The target is a GIY-YIG domain-containing protein from Candidatus Pacearchaeota.

Target sequence: MAWGRKKSGSVYFLRSTRANGAKQTYTGSTTRSVSTRLGEHKKSIGTKKSWVGRGTGVRLIGSFPSKNPRKAEATIKMRRRERFGY

Starting nanobody, numbered sequentially along its chain: QVQLQESGGGLVQPGGSLRLSCAASGRTIRNDLVSWFRQAPGKEREFVAVALPGDYGLFYADSVQGRFTVSRDDAKNTVYLQMNSLKPEDTAVYYCAITSPGGNVDDADYWGQGTQVTVSS

Predicted complex (target, then binder):
């Protein structure tokens, strides 16, 4: 349990290598452990089942705790679209 | 031996601004996640902001989104937190923290001693 804090999950960041070799940051959220979710992402490489799976590699950049990880992830993605159009 | 020294705290009126600095020594922070946390008396420490390595991204707690800006100057081995539109509920000791790549910022490897920010009329 985190010191003096109650949390319901995490927001995490991956560095994905895309099929064309470009590197991009992927934002995700989970109510399970980040390591479990990362394992699922790594297994998806080459399967074309997901955005990460359509890439060639992924590594964990880091994570932070969130009391509402789905809302936090959605906010991050919406602000990215506002700033960069994607 | 890694040390983090926060500075820039102080007393400010509601609506005011402060800029916090965190100077790191004993470790080059270029590849690290750098975070700010805060703790008000009698309350749990809470995440405020994180700067990922390089230009990988800047992220904020909902309570400070749009008012605070985290930044890093890797050449000076220093991290900043610009705090605008300050409110009484922002009153806390602010800590910087360094997390190695792949880590959870809440379980940071190194913590500063903190700098007091007080927002009061």
């Amino acid at each position: 349990m985190a010191w003096g804090r109650k949390k319901s999950g995490s927001v995490y960041f991956l560095r994905s290598t895309r099929a064309n070799g470009a590197k991009q940051t992927y934002t995700g959220s989970t109510t399970r452990s980040v390591s479990t979710r990362l394992g699922e992402h790594k297994k998806s490489i080459g399967t074309k089942k997901s955005w990460v799976g359509r890439g060639t590699g992924v590594r964990l950049i880091g994570s932070f705790p969130s009391k509402n990880p789905r809302k936090a992830e959605a906010t991050i993605k919406m602000r990215r679209r506002e700033r960069f159009g994607y | 031996q890694v040390q983090l020294q926060e500075s820039g705290g102080g007393l400010v009126q509601p609506g005011g601004s402060l800029r916090l600095s965190c100077a790191a020594s004993g470790r080059t922070i270029r590849n690290d996640l750098v975070s700010w946390f805060r703790q008000a008396p009698g309350k749990e420490r809470e995440f405020v902001a994180v700067a990922l390595p390089g230009d990988y991204g800047l992220f904020y707690a909902d309570s400070v989104q749009g008012r605070f800006t985290v930044s890093r100057d890797d050449a000076k081995n220093t991290v900043y937190l610009q705090m605008n539109s300050l409110k009484p509920e922002d009153t806390a000791v602010y800590y910087c923290a360094i997390t190695s790549p792949g880590g959870n910022v809440d379980d940071a490897d190194y913590w500063g001693q903190g700098t007091q920010v007080t927002v009061s009329s």

All structures and outcomes here come from comparing computed predictions, and none is measured.

Q: Is the Y56W variant of the binder predicted to bind more tightly than the starting design, our first baseline?

A: No, predicted binding is essentially unchanged. In the binder's CDR2, Y56 rests against target R15 and I61 and hydrogen-bonds to target R59. Tryptophan touches all three and trades that bond for a backbone hydrogen bond with target T25, apparently an even exchange. Y56 stays.

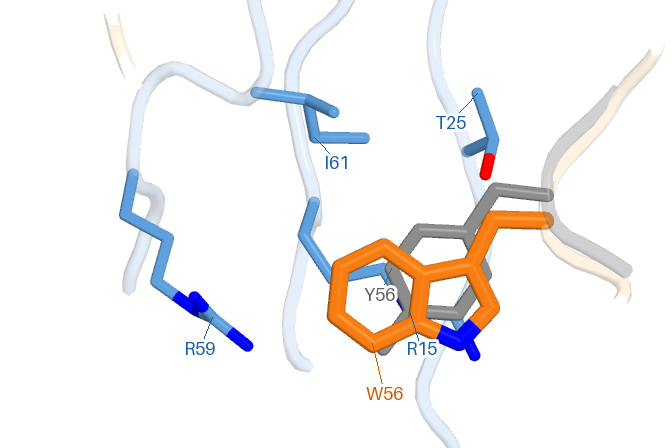
Y56W, with the old side chain gray, the new one orange, and target R15, T25, R59 and I61 blue. Each close-up shows one of several predicted models, with close polar atoms joined by dashes; a bond that most other predictions lack is treated as absent in the text.

Q: True or false: F59L strengthens predicted binding?

A: False; predicted binding gets weaker. F59 in CDR2 lies against the target's hydrophobic F13 and I76, while the leucine variant cannot be placed reliably. Leucine may be too small to span this patch, and the baseline keeps its ring.

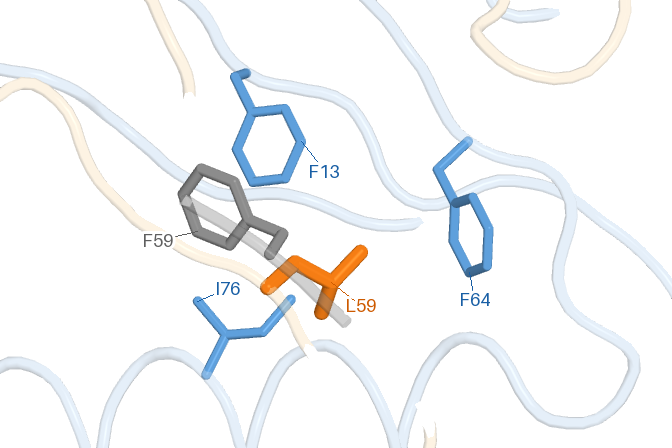
F59L beside target F13, F64 and I76.

Q: Could P101F+G102R+N104H+D106Y, all in CDR3, weaken the interaction?

A: Yes, it is predicted to, and the set is dropped. In the baseline, P101 and N104 only graze the target, G102 forms a backbone-to-backbone hydrogen bond with target I61, and D106 leans on target P65. Bulkier residues may disturb this loop's fit, but the variant's pose is uncertain and no single substitution can be blamed.

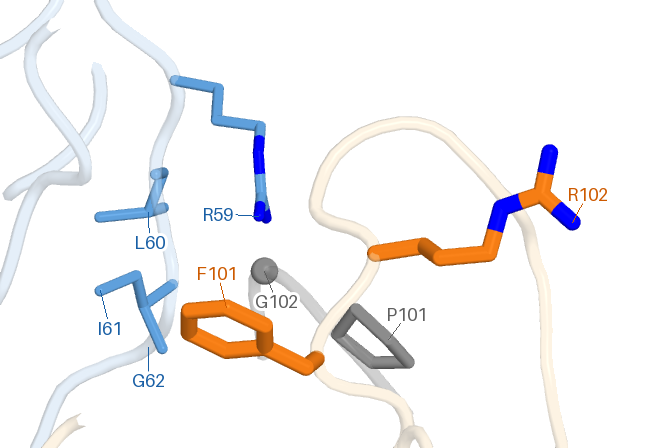
P101F+G102R laid onto the baseline pose, with target R59, L60, I61 and G62.

Q: Does Y56M hurt or help binding?

A: Neither, in the prediction, so Y56 remains. Methionine keeps the contacts with target R15 and I61, loses the hydrogen bond to target R59 and gains a backbone one with target T25. An aromatic ring seems dispensable here.

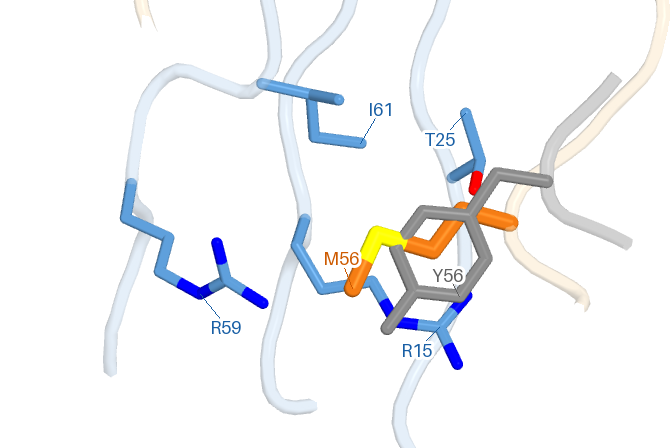
Y56M among target R15, T25, R59 and I61.

Q: Should the P53V variant bind more tightly than the baseline?

A: No; modelled binding is weaker, and proline stays. P53 in CDR2 only brushes target I61, and the variant has no dependable pose, so contacts do not explain the loss. Proline's rigidity may help shape the loop.

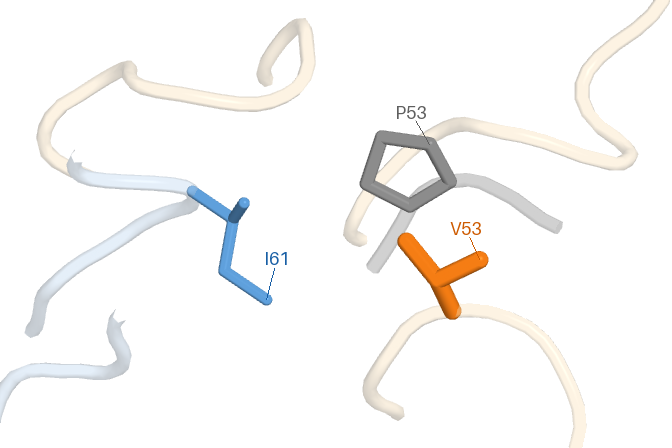
P53V next to target I61.

Q: True or false: F59Y strengthens predicted binding?

A: False; it is computed to be essentially unchanged, so F59 stays. Tyrosine retains target F13 and I76 and adds target F64, which binder V50 now also touches. Taken with F59L, this suggests that the ring matters and the hydroxyl is merely tolerated.

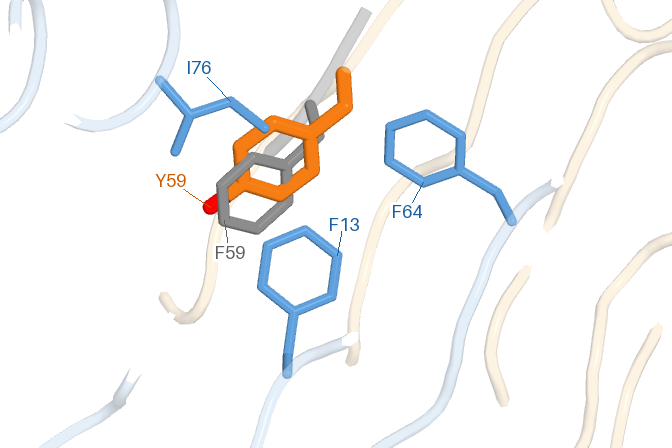
F59Y beside target F13, F64 and I76.

Q: Could L52K weaken the interaction?

A: Yes, the predicted loss is large, and lysine is rejected. L52 in CDR2 sits against target F13 and I61, whereas the variant finds no convincing position. Burying a charge on this hydrophobic strand surface is probably costly.

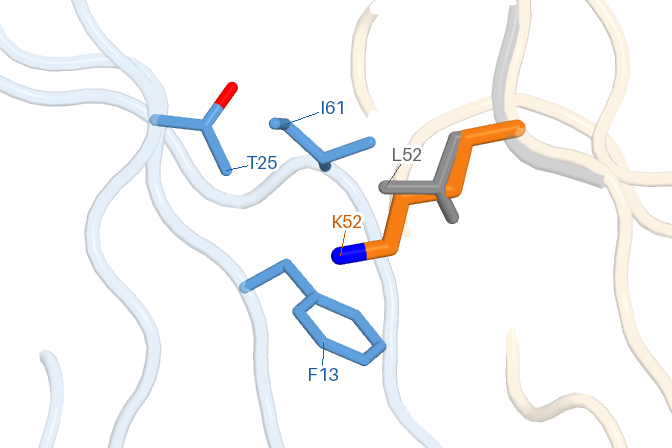
L52K laid onto the baseline pose, with target F13, T25 and I61.

Q: Does Y56I hurt or help binding?

A: Neither; predicted binding is similar, and the baseline stands. Isoleucine keeps target I61 but gives up tyrosine's contacts with target R15 and R59, while binder L33 slips off target I61. Those contacts appear to count for little in this setting.

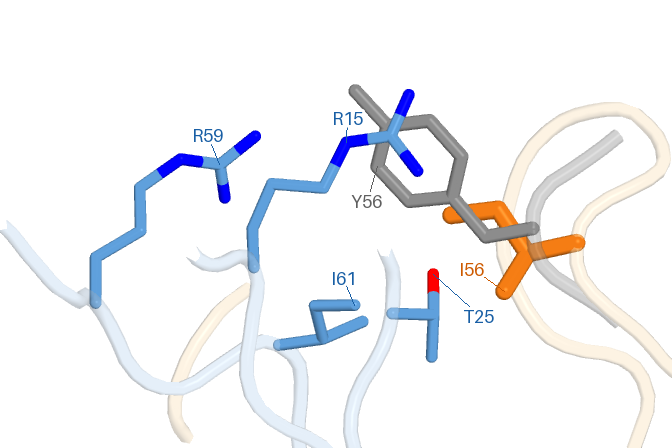
Y56I among target R15, T25, R59 and I61.

Q: Is the L33I variant expected to bind more tightly than the baseline?

A: No, expected binding is about the same, so L33 stays. This CDR1 leucine packs against target I61 and G62, which isoleucine only skims. Gains elsewhere may compensate: binder F47 meets target P65, binder V50 meets target F64, and binder Y56 hydrogen-bonds to target R15.

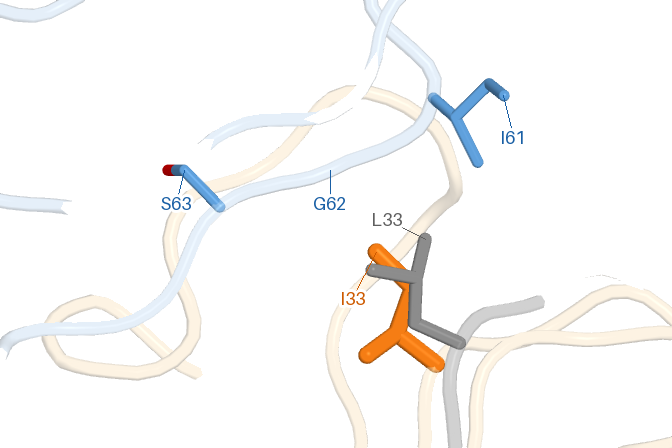
L33I near target I61, G62 and S63.

Q: True or false: G103P strengthens predicted binding?

A: False; computed binding weakens, and glycine is kept. G103 in CDR3 pairs its backbone with that of target S63, in a strand. The variant's placement is unclear, but proline lacks an amide hydrogen and restricts the backbone, either of which could spoil the pairing.

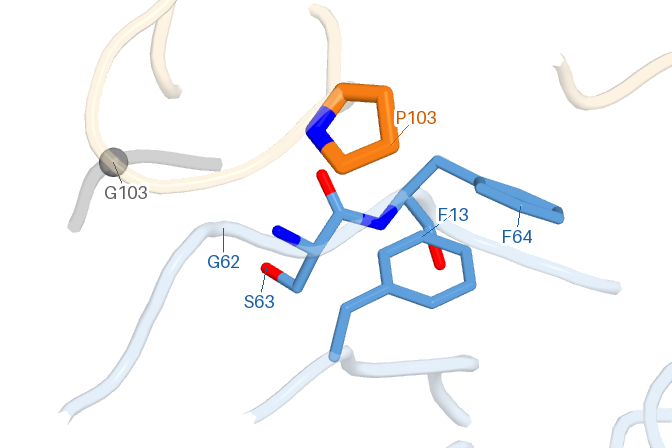
G103P laid onto the baseline pose, with target F13, G62, S63 and F64.

Q: Could G102S weaken the interaction?

A: Yes, weaker binding is predicted, so G102 remains. Glycine bonds to the backbone of target I61, while the serine variant has no trustworthy pose. Even a small side chain may crowd the strand or disfavor the loop's backbone angles.

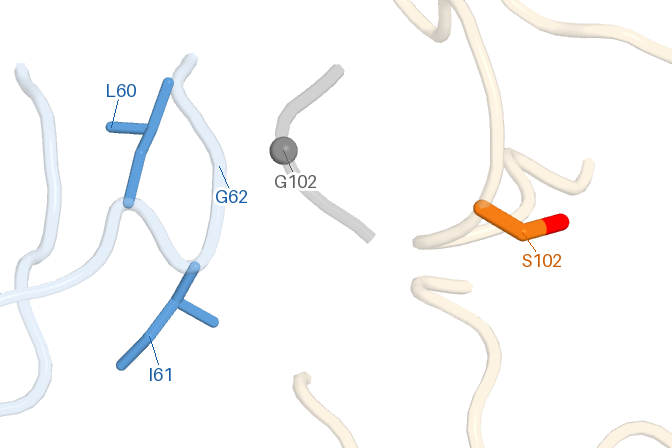
G102S laid onto the baseline pose, with target L60, I61 and G62.

Q: Does G102T hurt or help binding?

A: It hurts predicted binding and is discarded. Again, a pose with a backbone bond to target I61 gives way to an uncertain one. Threonine and serine together suggest that this position needs glycine's small size or flexibility.

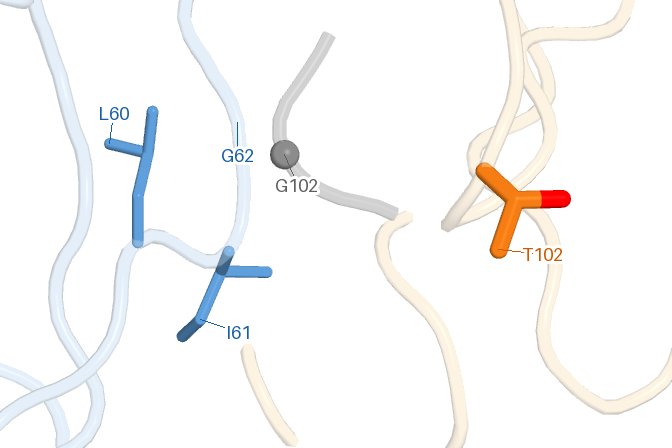
G102T laid onto the baseline pose, with target L60, I61 and G62.

Q: Should the N104W variant bind more tightly than the baseline?

A: No; modelled binding is weaker, and N104 stays. This CDR3 asparagine lightly touches target S10, S63, F64 and P65, and the variant cannot be positioned with confidence. Light contact need not mean spare room, and tryptophan may be too large.

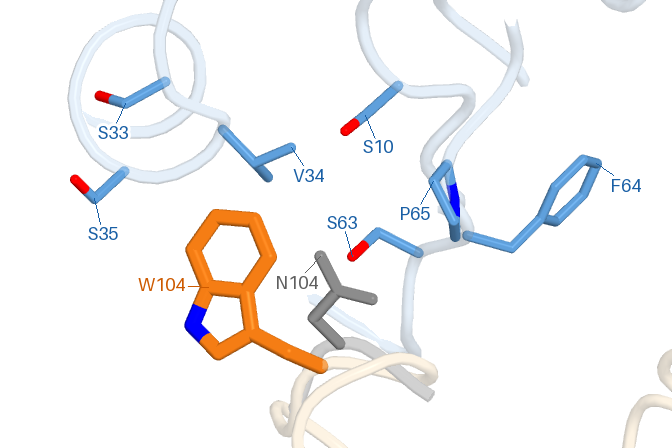
N104W with nearby target residues, including S10, S63, F64 and P65.

Q: True or false: L52F strengthens predicted binding?

A: True, predicted binding improves, and L52F enters the baseline. Phenylalanine keeps leucine's contacts with target F13 and I61 and extends across target G62, S63 and F64. Binder V50 and F59 also reach target F64, and binder F47 reaches target P65. This broader hydrophobic coverage plausibly outweighs the contacts that binder L33, Y56 and Q65 lose with target I61, R59 and R79, respectively.

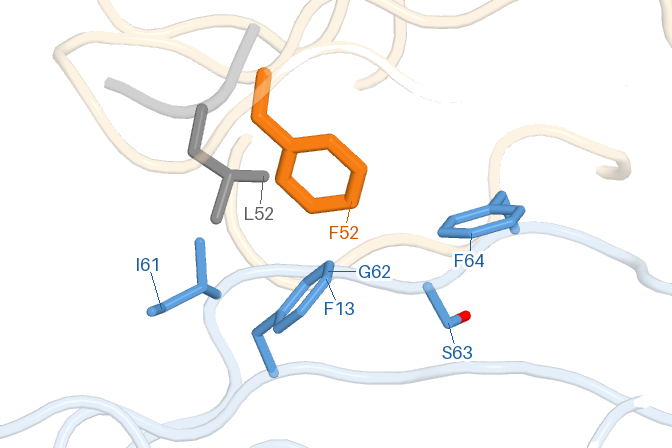
L52F with target F13, I61, G62, S63 and F64.

Q: Could V105I weaken the new baseline's interaction with the target?

A: Yes, predicted binding falls sharply, so valine stays. V105 in CDR3 bonds backbone to backbone with target S63 and nestles against target F64. With isoleucine, the pose is unresolved. The fit may be too snug for even one more carbon.

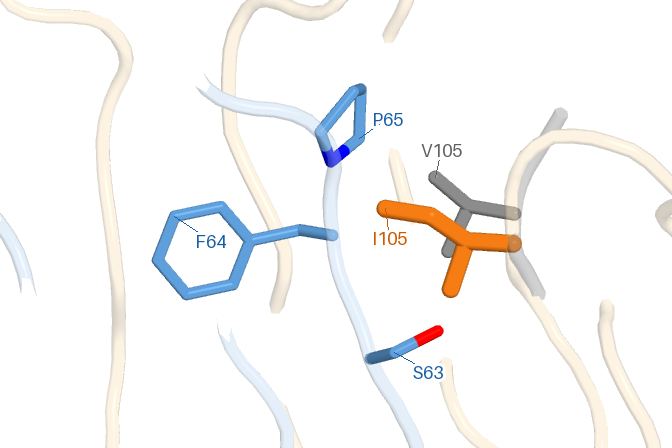
V105I beside target S63, F64 and P65.

Q: With F52 in the binder, does Y56I hurt or help binding?

A: It helps predicted binding greatly, and the baseline becomes L52F+Y56I. Before this trial, Y56 touches target T25 and I61. Isoleucine keeps both, reaches target F13 and gains a backbone hydrogen bond with target R80. The same substitution is neutral in the starting design, so F52 probably seats the loop where a compact hydrophobic side chain fits better.

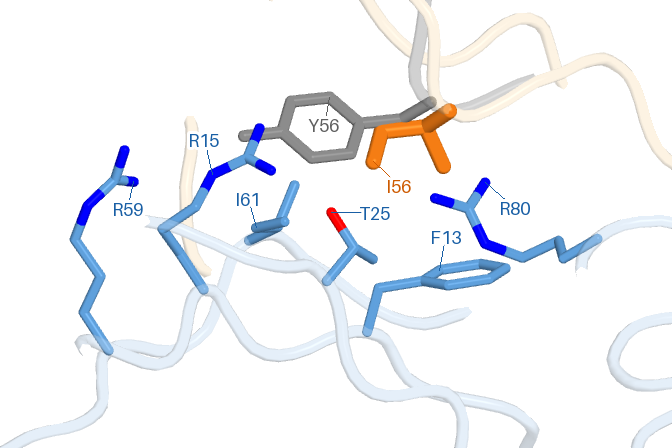
Y56I with target F13, R15, T25, R59, I61 and R80.

Q: Is the F59W+G102L+N104H+V105L variant expected to bind more tightly than the baseline?

A: No; expected binding is far weaker, and none is kept. In the baseline, F59 contacts target F13, F64 and I76, G102 and V105 pair with the target's backbone, and N104 now hydrogen-bonds to target S10 and S63. The variant offers no reliable pose for comparison. Earlier trials make G102L a suspect, but its effect is not isolated.

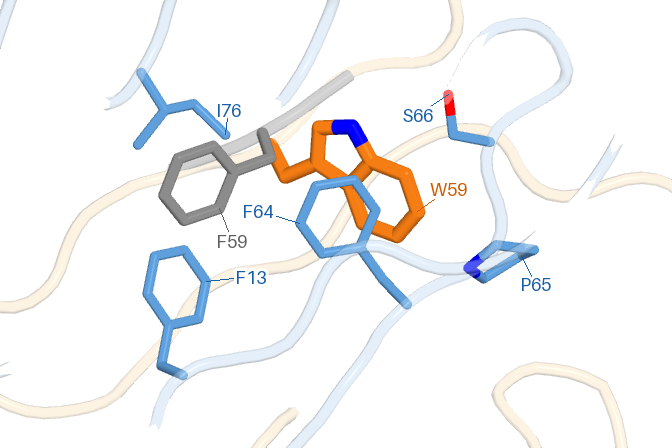
F59W laid onto the baseline pose, with target F13, F64, P65, S66 and I76.

Q: True or false: F52L+G54Y+L58E+D106Y strengthens predicted binding?

A: True, predicted binding improves, and all four are carried forward. In CDR2, G54 and L58 have no stable target contact, whereas Y54 lies against target T25 and I61, and E58 forms a salt bridge with R83 on a target helix. L52 retains only target F13 from the phenylalanine's contacts, and Y106 rests on target P65 as aspartate does.

The pose also shifts. Binder L33 and P53 settle onto target I61, and binder D55 hydrogen-bonds to target T25. Meanwhile, binder F47 leaves target F64 and P65, and binder I56 loses its bond to target R80. The new ring at 54 and the charge pair may drive the gain, but no substitution can be credited alone.

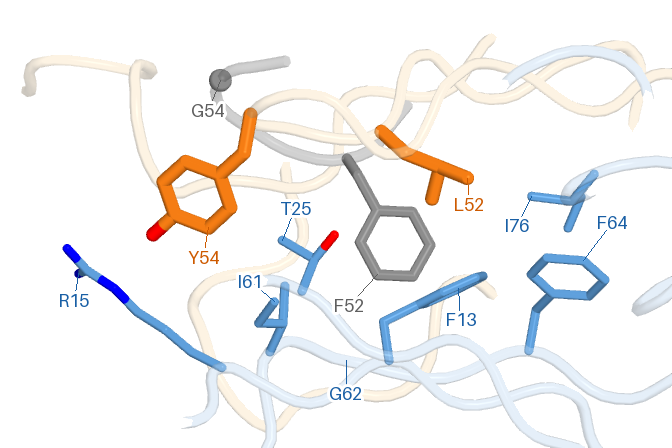
F52L+G54Y with target F13, R15, T25, I61, G62, F64 and I76.

The best design overall is G54Y+Y56I+L58E+D106Y, with position 52 back to leucine. Its interface is confidently modelled, and its predicted binding is far better than the starting design's.

Final sequence: QVQLQESGGGLVQPGGSLRLSCAASGRTIRNDLVSWFRQAPGKEREFVAVALPYDIGEFYADSVQGRFTVSRDDAKNTVYLQMNSLKPEDTAVYYCAITSPGGNVYDADYWGQGTQVTVSS

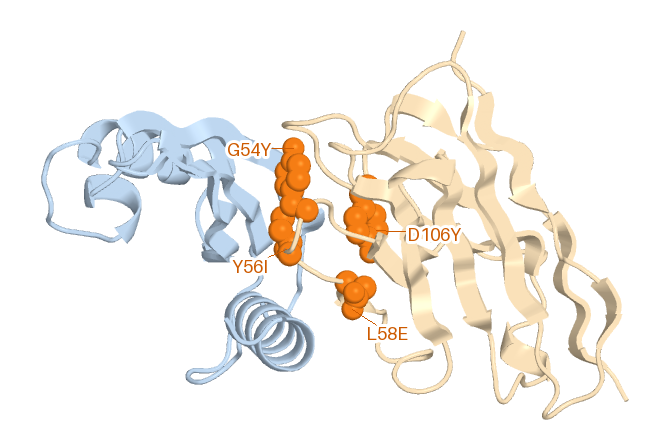
The final complex, with the target pale blue, the binder pale orange, and side chains that differ from the start as orange spheres.

The predictions favor a binder whose CDR3 backbone pairs with the target strand from L60 to S63, with glycine at binder positions 102 and 103 and valine at 105. They also favor a CDR2 that covers the hydrophobic surface of target F13, I61, F64 and I76, using leucine or phenylalanine at 52, proline at 53, and phenylalanine or tyrosine at 59. Isoleucine is favored at 56, though its benefit depends on its neighbors. Binder Y54, Y106 and E58, the last facing target R83, are supported only as a group, in a design where binder D55 also forms a salt bridge with target R80.

The predictions argue against lysine at binder position 52, valine at 53, leucine at 59, replacing either of those CDR3 glycines, and adding bulk at 104 or 105.